Designing a minibinder for a Sphingomonas DUF2059 protein

Methionine is the signature residue of this site on the DUF2059 domain-containing protein from Sphingomonas sanxanigenens. It recurs along the target's helices, forming a flexible, oily surface that an 88-residue minibinder meets with two helices of its own. All structures and outcomes here are computed, and none is measured by experiment.

Target sequence: MRGAALALALALLPAAPALAQQAATAEALDSARLAAAGRVIDTMLPPAEREAMIDGMMGPMLQATWQGIMESPGMAELSKDPGAEQVMRAYMDRITQRASTQLKEMMPGMIAAMTRAYARRFTAPQLDEINAFFRTPTGRTYARESMKIMSDPDVQAWQRESARKMMEHMPQDAEELQRALAASKKSGEQ

Starting binder, the initial running best: FWYALQSSVISFVIKFMAGQVKALIRVLERAIEDVENNGDGLSEEEKAKIIKKLRAMIEDLEAKLKQLDREERAHQAMDRFMAALGDS

Co-folded model of the target and the binder:
């Protein structure tokens, strides 16, 4: 048995130079892949347009959440006082600016992570082909419209229903955890 | 690409607004303490009326916070489901 393991190891020795060559080739392609992946992402999401896109995605969501808060019965009394309404409006403006700043500070990290993910999955020639597609009229339309597909009412209805079903048993799971923790604490006290 | 970007923005907004609602609740709780402990020049009737309004606001904000927490958990569940599909 030890002789069979040694013979198998010896049979793999001729492959060591090829593995070293493949590693060197992979390292060079990683640099080319990163550059090509960056071009794809720059074409899909031009750097000059990133801040406006973030504000366009985030702003309506923040505004809708804020309006829901301010329309509640308890908060409605606040809006009858012009001075209090001004303070809350100024607060909303400040948190909107802070949210915009924070998300824009996070964007480069997300872009870098996406660039690396693309570079791991595609060769540089494949990425250049993908980039060439996004530079066609159809490719540009696809890039603009594919983000809106995730906002489609039918897609969102499926996502909401799926999430509701996934959460269906959470109260039972939480109750079971509380019982298990209480039992563990009681045992430990003994 | 676009799912990952959109999902990150949604997750950020939910968490950010939940944090702001929590901060606002804390501000209102301190306002109640200030009225109770330092309500100079206010009658007990005026103090009670102000505290009642502040508590109503806190109740509405706590309800909103629970809604945002449900949305966050639902969003996280969808992300895990989508990640599992990608691993298949």
């Amino acid at each position: 048995m030890r002789g069979a393991a040694l013979a198998l190891a010896l049979a793999l020795l001729p492959a060591a130079p090829a593995l070293a060559q493949q590693a060197a080739t992979a390292e060079a392609l990683d640099s080319a892949r990163l550059a090509a992946a960056g071009r794809v992402i720059d074409t899909m999401l031009p750097p000059a347009e990133r801040e406006a896109m973030i504000d366009g995605m985030m702003g309506p969501m923040l505004q809708a959440t804020w309006q829901g808060i301010m329309e509640s019965p308890g908060m409605a009394e606040l809006s009858k006082d012009p001075g209090a309404e001004q303070v809350m409006r100024a607060y909303m403006d400040r948190i909107t600016q802070r949210a915009s700043t924070q998300l824009k500070e996070m964007m480069p990290g997300m872009i870098a992570a996406m660039t690396r993910a693309y570079a791991r999955r595609f060769t540089a020639p494949q990425l250049d082909e993908i980039n060439a597609f996004f530079r066609t009229p159809t490719g540009r339309t696809y890039a603009r419209e594919s983000m809106k597909i995730m906002s489609d009412p039918d897609v969102q209805a499926w996502q909401r229903e799926s999430a509701r079903k996934m959460m269906e048993h959470m109260p039972q799971d939480a109750e079971e955890l509380q019982r298990a923790l209480a039992a563990s604490k009681k045992s430990g006290e003994q | 690409f676009w799912y990952a970007l959109q999902s990150s923005v949604i997750s950020f907004v939910i968490k950010f607004m939940a944090g702001q609602v929590k901060a606002l609740i804390r501000v209102l709780e301190r306002a109640i303490e200030d009225v109770e402990n330092n309500g100079d020049g206010l009658s007990e009737e005026e103090k009670a009326k102000i505290i009642k309004k502040l508590r109503a606001m806190i109740e509405d904000l706590e309800a909103k916070l629970k809604q945002l927490d449900r949305e966050e958990r639902a969003h996280q569940a969808m992300d895990r489901f989508m990640a599992a599909l990608g691993d298949s």

Target residues are always marked as such; all other positions, and all swaps, belong to the binder.

Variant 1 is Q6E+F12Y+L24M. Q6 lies against target M57 and M150, F12 against target M58, A99, Q102, L103 and M106, and L24 against target M88. Placed in the running best, these swaps shift predicted binding unfavorably and are dropped. M24 adds target W66, but E6 loses target M150, and Y12 hydrogen-bonds to target Q102 while leaving M58 and A99. A hydroxyl may suit this largely nonpolar pocket poorly.

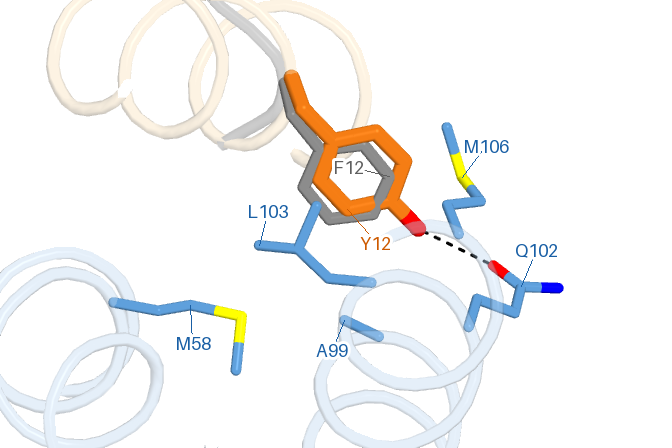
F12Y beside target M58, A99, Q102, L103 and M106, with the old side chain gray, the new one orange and target residues blue. In every panel, a dashed line is a polar contact in that particular model; the text counts only contacts that most of the models share.

Variant 2 is L5A+F16L. L5 touches target M53 and M110, while F16 covers target I95, R98, A99 and Q102. Due to these swaps, the predicted interaction is badly undermined, and no reliable bound arrangement emerges. Both shrink nonpolar side chains on the first helix, probably leaving too little to fill the site.

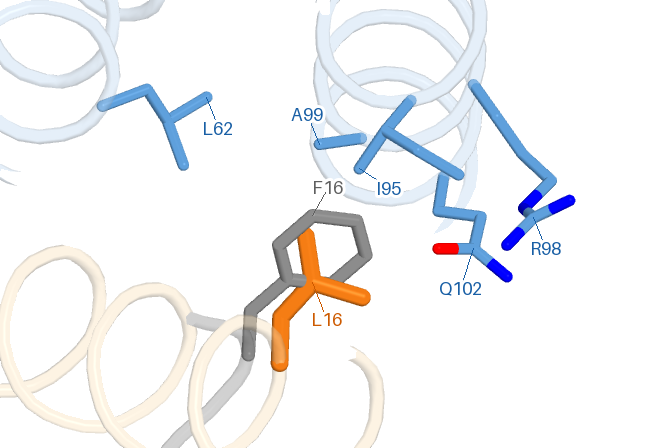
F16L beside target I95, R98, A99 and Q102.

Variant 3 is F1Y+D60S+L61I. F1 sits among target I41, M44, M114 and Y118, D60 hydrogen-bonds to target S72 and the G74 backbone, and L61 grazes target I69. What the trio does, basically, is reduce predicted binding sharply. The binder cannot be placed with confidence, so the contacts cannot say which swap is responsible.

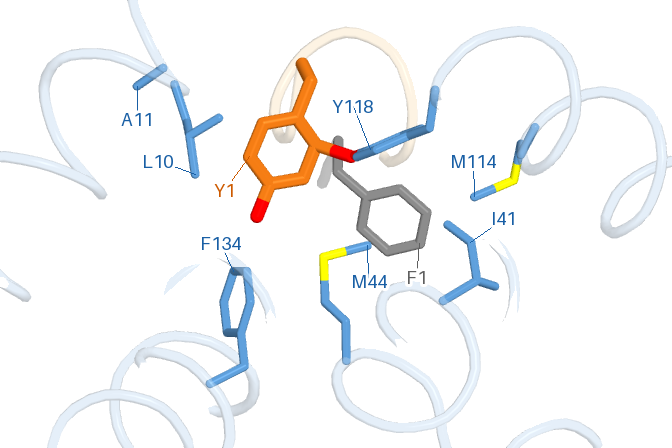
F1Y beside target I41, M44, M114 and Y118.

Variant 4 is Q20F+M57L. Q20 hydrogen-bonds to target Y91 and touches I95, while binder M57 rests on target G74 and M75. According to the prediction, the pair makes the binder far worse at holding the target, with no dependable complex. A bulky ring unable to make that hydrogen bond, or branched leucine crowding the target, could be the cause.

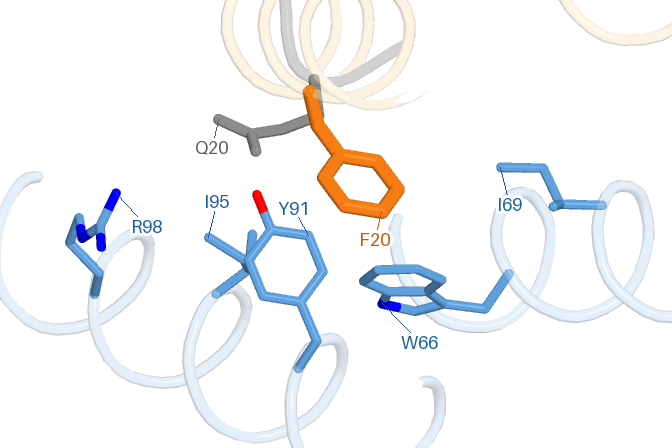
Q20F beside target Y91, I95 and R98.

Variant 5 is I10T+M57A. I10 contacts target M61, and binder M57 contacts target G74 and M75. Placed in the running best, these swaps shift predicted binding favorably, and both are carried forward. Each new side chain only brushes the target, yet W2 gains target L45 and a hydrogen bond to the A143 backbone, and L24 gains target W66. Less bulk may let the helices seat better.

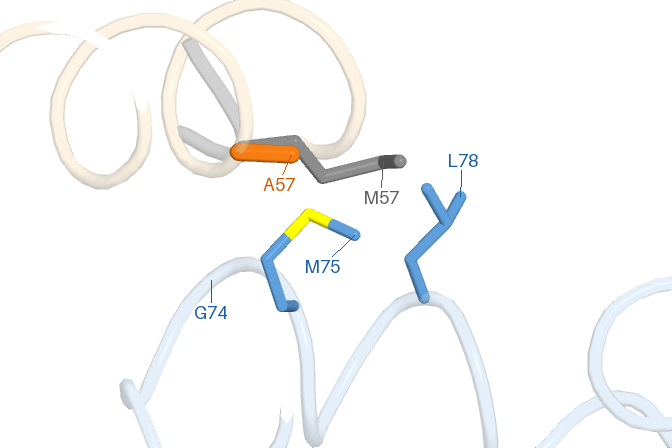
M57A beside target G74, M75 and L78.

Variant 6 is V13I+V21M. V13 nestles against target M58, M61 and L62, while V21 hardly reaches target I69. Due to these swaps, the modelled interaction is undermined, and neither is kept. I13 retains its partners and M21 meets target I69 more fully, but V9 loses target M58, L24 loses target W66, and W2 loses its bond to target A143. The added volume may nudge the helix out of position.

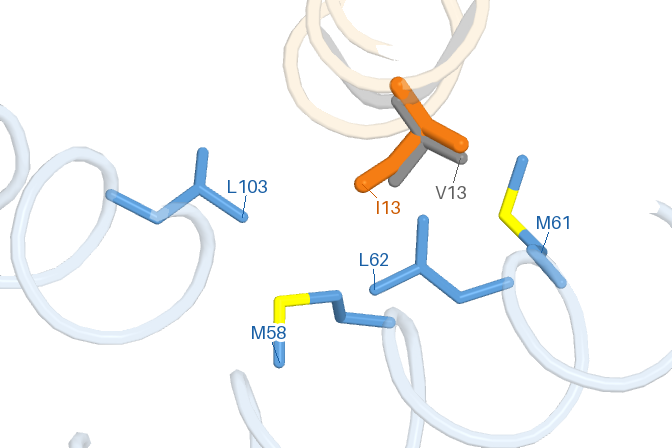
V13I beside target M58, M61 and L62.

Variant 7 is L28K+L61F. L28 touches target L78, and L61 touches target M75. What the pair does, basically, is cut predicted binding heavily. K28 finds no lasting partner. F61 spans target G74 and M75, but M17 loses target I95 and L24 loses target W66 and M88. A charge and a larger ring probably disturb this nonpolar patch.

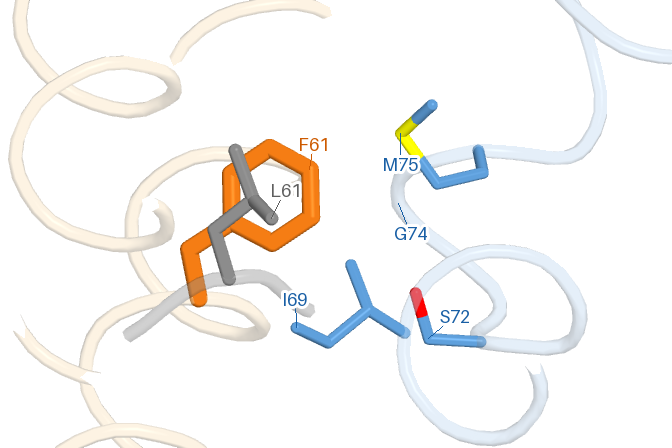
L61F beside target G74 and M75.

Variant 8 is Q6N+A56E. Q6 leans on target M57, and A56 skims target G74. According to the prediction, the binder is no better or worse at holding the target, so the running best stands. The contacts are unchanged, suggesting that both positions accommodate polar alternatives.

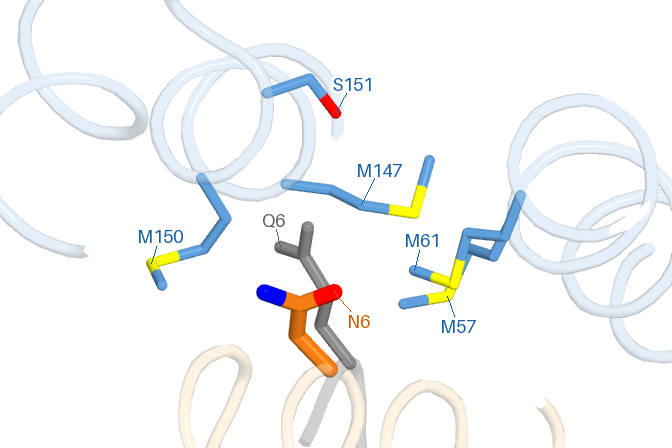
Q6N beside target M57 and M150.

Variant 9 is F16L+A57T+R73L. F16 contacts target I95 and A99, A57 lightly meets target G74, M75 and L78, and R73 lies on target M167. Placed in the running best, the swaps shift predicted binding very unfavorably. T57 presses closer to target G74 and M75, L73 only grazes target M170, and L16 loses target A99. With F12 also leaving target M106 and M17 leaving target I95, the middle of the first helix seems loosened.

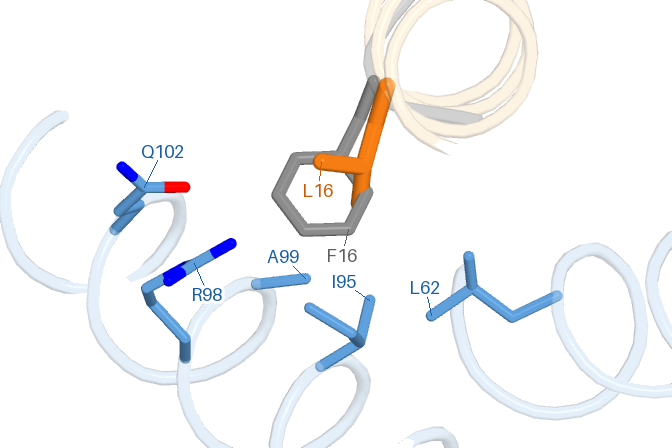
F16L beside target I95 and A99.

Variant 10 is L28A+K53N+L61A. L28, K53 and L61 touch target L78, E77 and M75, respectively. Due to these swaps, the predicted interaction is severely undermined. N53 still meets target E77, but neither alanine holds a contact. Removing both leucines likely leaves the patch uncovered and may weaken the binder's own core.

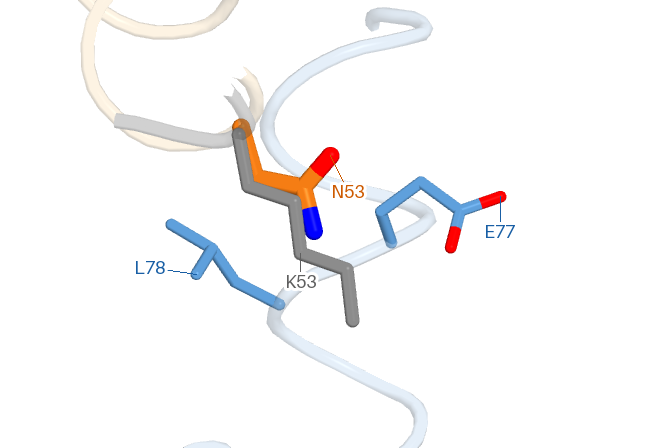
K53N beside target E77 and L78.

Variant 11 is V9S+Q20N+A57L. V9 is surrounded by target M57, M58, M61 and L103, Q20 hydrogen-bonds to target Y91 and R98, and A57 skims target G74, M75 and L78. What the trio does, basically, is reduce predicted binding drastically, leaving no trustworthy complex. Serine in an oily pocket is one plausible cause; the shorter amide and the bulk at 57 are others.

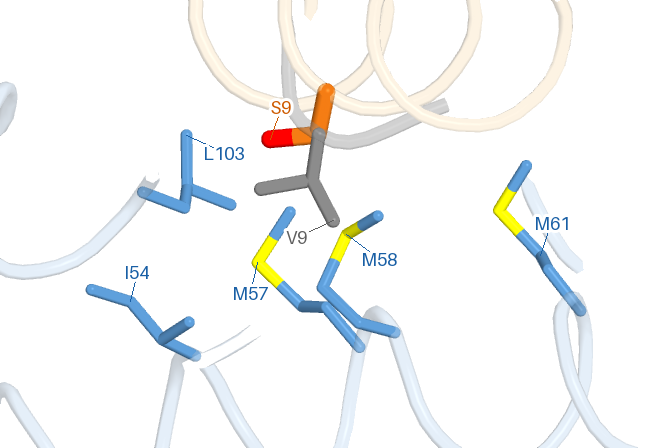
V9S beside target M57, M58, M61 and L103.

Variant 12 is Q20E+L24M+A57M. Q20 bonds to target Y91 and R98, L24 contacts target W66, M88 and Y91, and A57 brushes target G74, M75 and L78. According to the prediction, the swaps make the binder worse at holding the target. E20 forms a salt bridge with target R98, but M24 retains only target Y91. The restored methionine fills in against target G74, M75 and L78 while L28, K53 and L61 lose their contacts, suggesting that it props the surfaces apart.

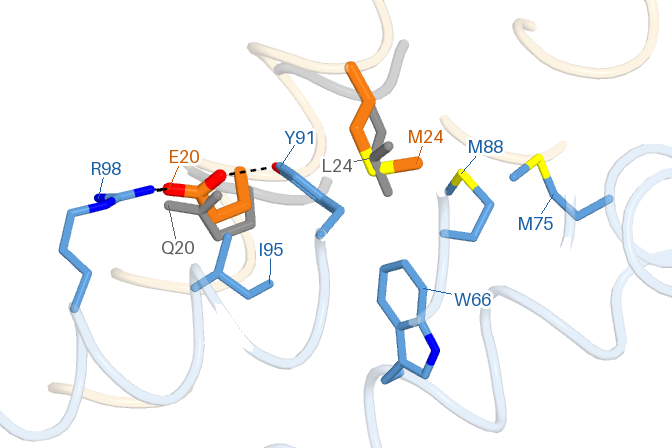
Q20E and L24M beside target W66, M88, Y91 and R98.

Variant 13 is Q20T+L24M+Q76R. Q20 bonds to target Y91 and R98, L24 touches target W66, M88 and Y91, and Q76 has no regular partner. Placed in the running best, the swaps leave predicted binding about where it was and are not adopted. T20 rests on target Y91 and I95 without hydrogen bonds, M24 keeps target W66 and Y91, and R76 stays free. Those bonds appear dispensable.

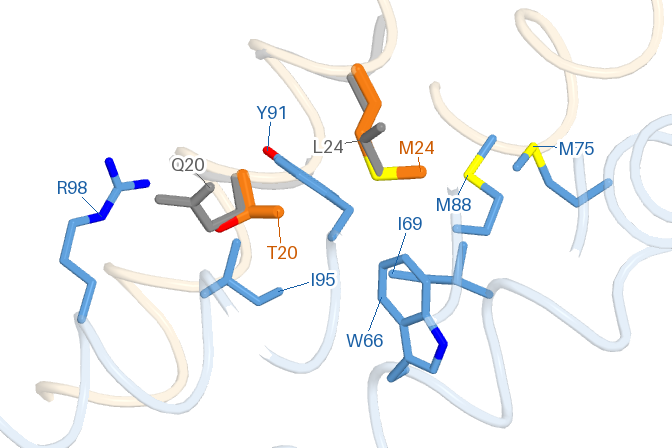
L24M and Q20T beside target W66, Y91, I95 and R98.

Variant 14 is Y3E+Q20E. Y3 lies on target M150, and Q20 bonds to target Y91 and R98. With these swaps, the predicted interaction is essentially undisturbed, and the running best stands. E3 comes off the target, while E20 bonds to target Y91 and pairs with the charge of R98. The effects may cancel, or both may be small.

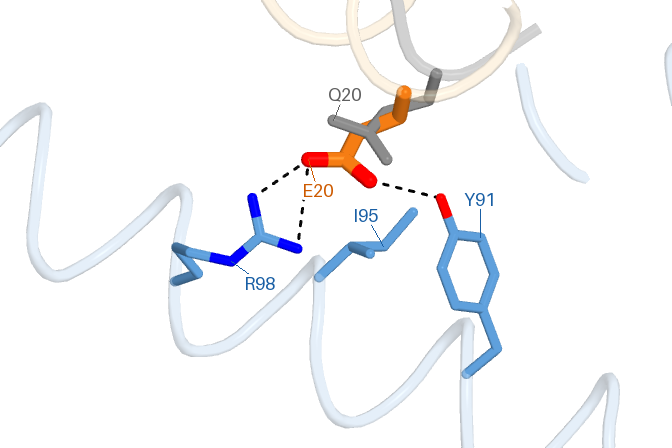
Q20E beside target Y91, I95 and R98.

Variant 15 is Q6K+Q20T+I50T. Q6 touches target M57, Q20 bonds to target Y91 and R98, and I50 makes no consistent contact. What the trio does, basically, is leave predicted binding as it was, and it is not kept. K6 grazes target M57 and M150, T20 leans on target Y91, and T50 stays clear. Positions 6 and 20 again look tolerant.

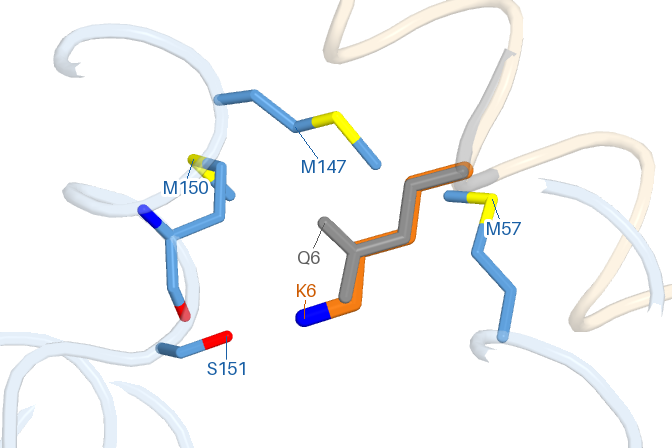
Q6K beside target M57 and M150.

Variant 16 is V21F+L28V. V21 skims target I69, and L28 contacts target L78. According to the prediction, the pair makes the binder worse at holding the target. F21 reaches target T65 and I69, but V28 loses its contact. As in variant 6, enlarging 21 adds contact without an overall gain, though the shorter side chain at 28 may be to blame.

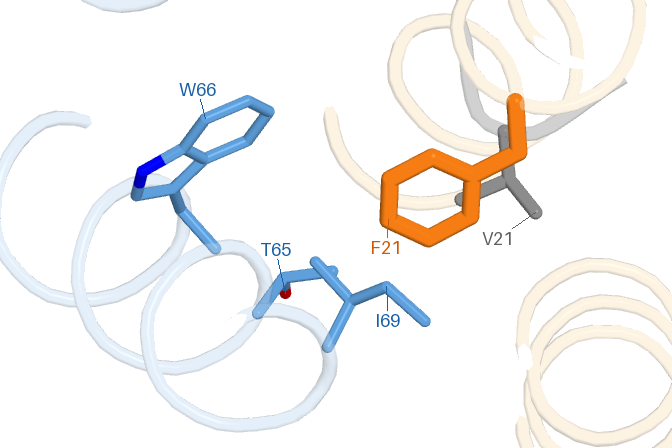
V21F beside target T65 and I69.

Variant 17 is F1V+F16L+D60P. F1 sits among target I41, M44, L45, M114 and Y118, F16 covers target I95 and A99, and D60 touches target S72 and bonds to the G74 backbone. Placed in the running best, the swaps shift predicted binding very unfavorably. V1 loses target I41 and a backbone hydrogen bond to Y118, L16 loses target A99, and P60 touches only target P73. Smaller anchors and a proline within a helix could each contribute.

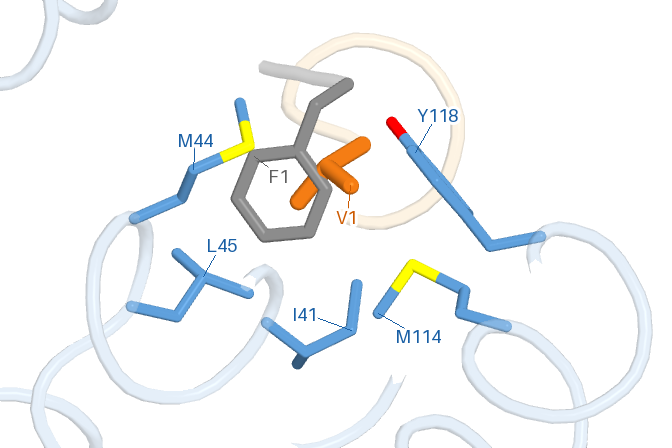
F1V beside target I41, M44, L45, M114 and Y118.

Variant 18 is W2Y+Q20E+D60S. W2 contacts target M44, L45, M53 and M147 and hydrogen-bonds to target A143 and S146. Q20 bonds to target Y91 and R98, and D60 to the target G74 backbone. Due to these swaps, the predicted interaction is reinforced, and all are carried forward. Y2 keeps target M44, S146 and M147, E20 forms a salt bridge with target R98, and S60 preserves the backbone bond. F16 gains target Q102, although L28 and K53 lose contact. The salt bridge may help, but it brought no net gain in variants 12 and 14, so the contacts do not settle the cause.

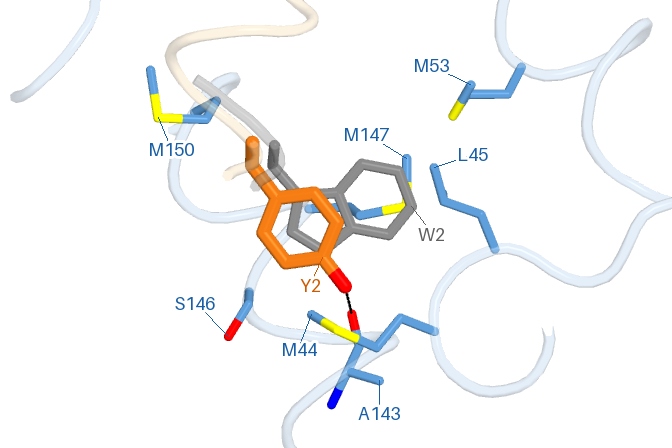
W2Y beside target M44, S146 and M147.

The overall best is variant 18, which carries W2Y+I10T+Q20E+M57A+D60S. It is predicted to bind far better than the start, with a confidently modelled interface.

Final binder: FYYALQSSVTSFVIKFMAGEVKALIRVLERAIEDVENNGDGLSEEEKAKIIKKLRAAIESLEAKLKQLDREERAHQAMDRFMAALGDS

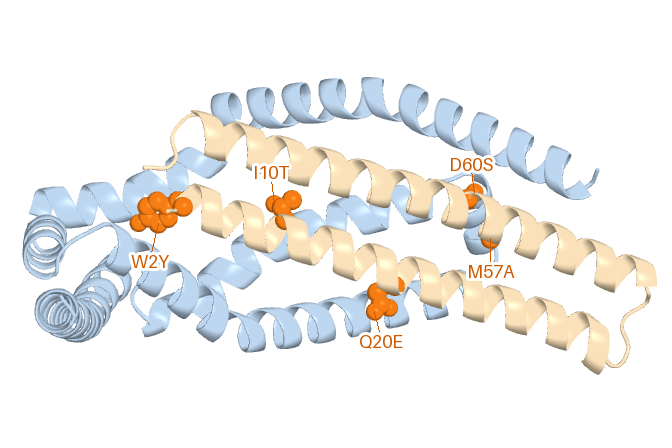
The final complex, with the target pale blue, the binder pale orange and the side chains that differ from the start as orange spheres.

The predictions favor a nonpolar stripe along the first helix to carry the interface: aromatic F1, F12 and F16, with L5, V9, V13, M17 and L24 between and beyond them. Every variant containing F16L fares far worse, though that swap is never tested alone. Position 2 accepts tryptophan or tyrosine, and position 6 takes several polar side chains. Position 20, beside target Y91 and R98, accommodates glutamate, glutamine or threonine.

Near target G74 and M75, the predictions favor alanine at 57, a hydrogen-bonding serine or aspartate at 60, and leucine at 61. Leucine also looks safest at 28, even though its target contact is absent from the final model. They argue against shrinking the nonpolar anchors, putting hydroxyls at 1, 9 or 12, adding bulk at 13, 21 or 57, and placing proline at 60. Since all swaps come in combinations, these preferences remain inferences.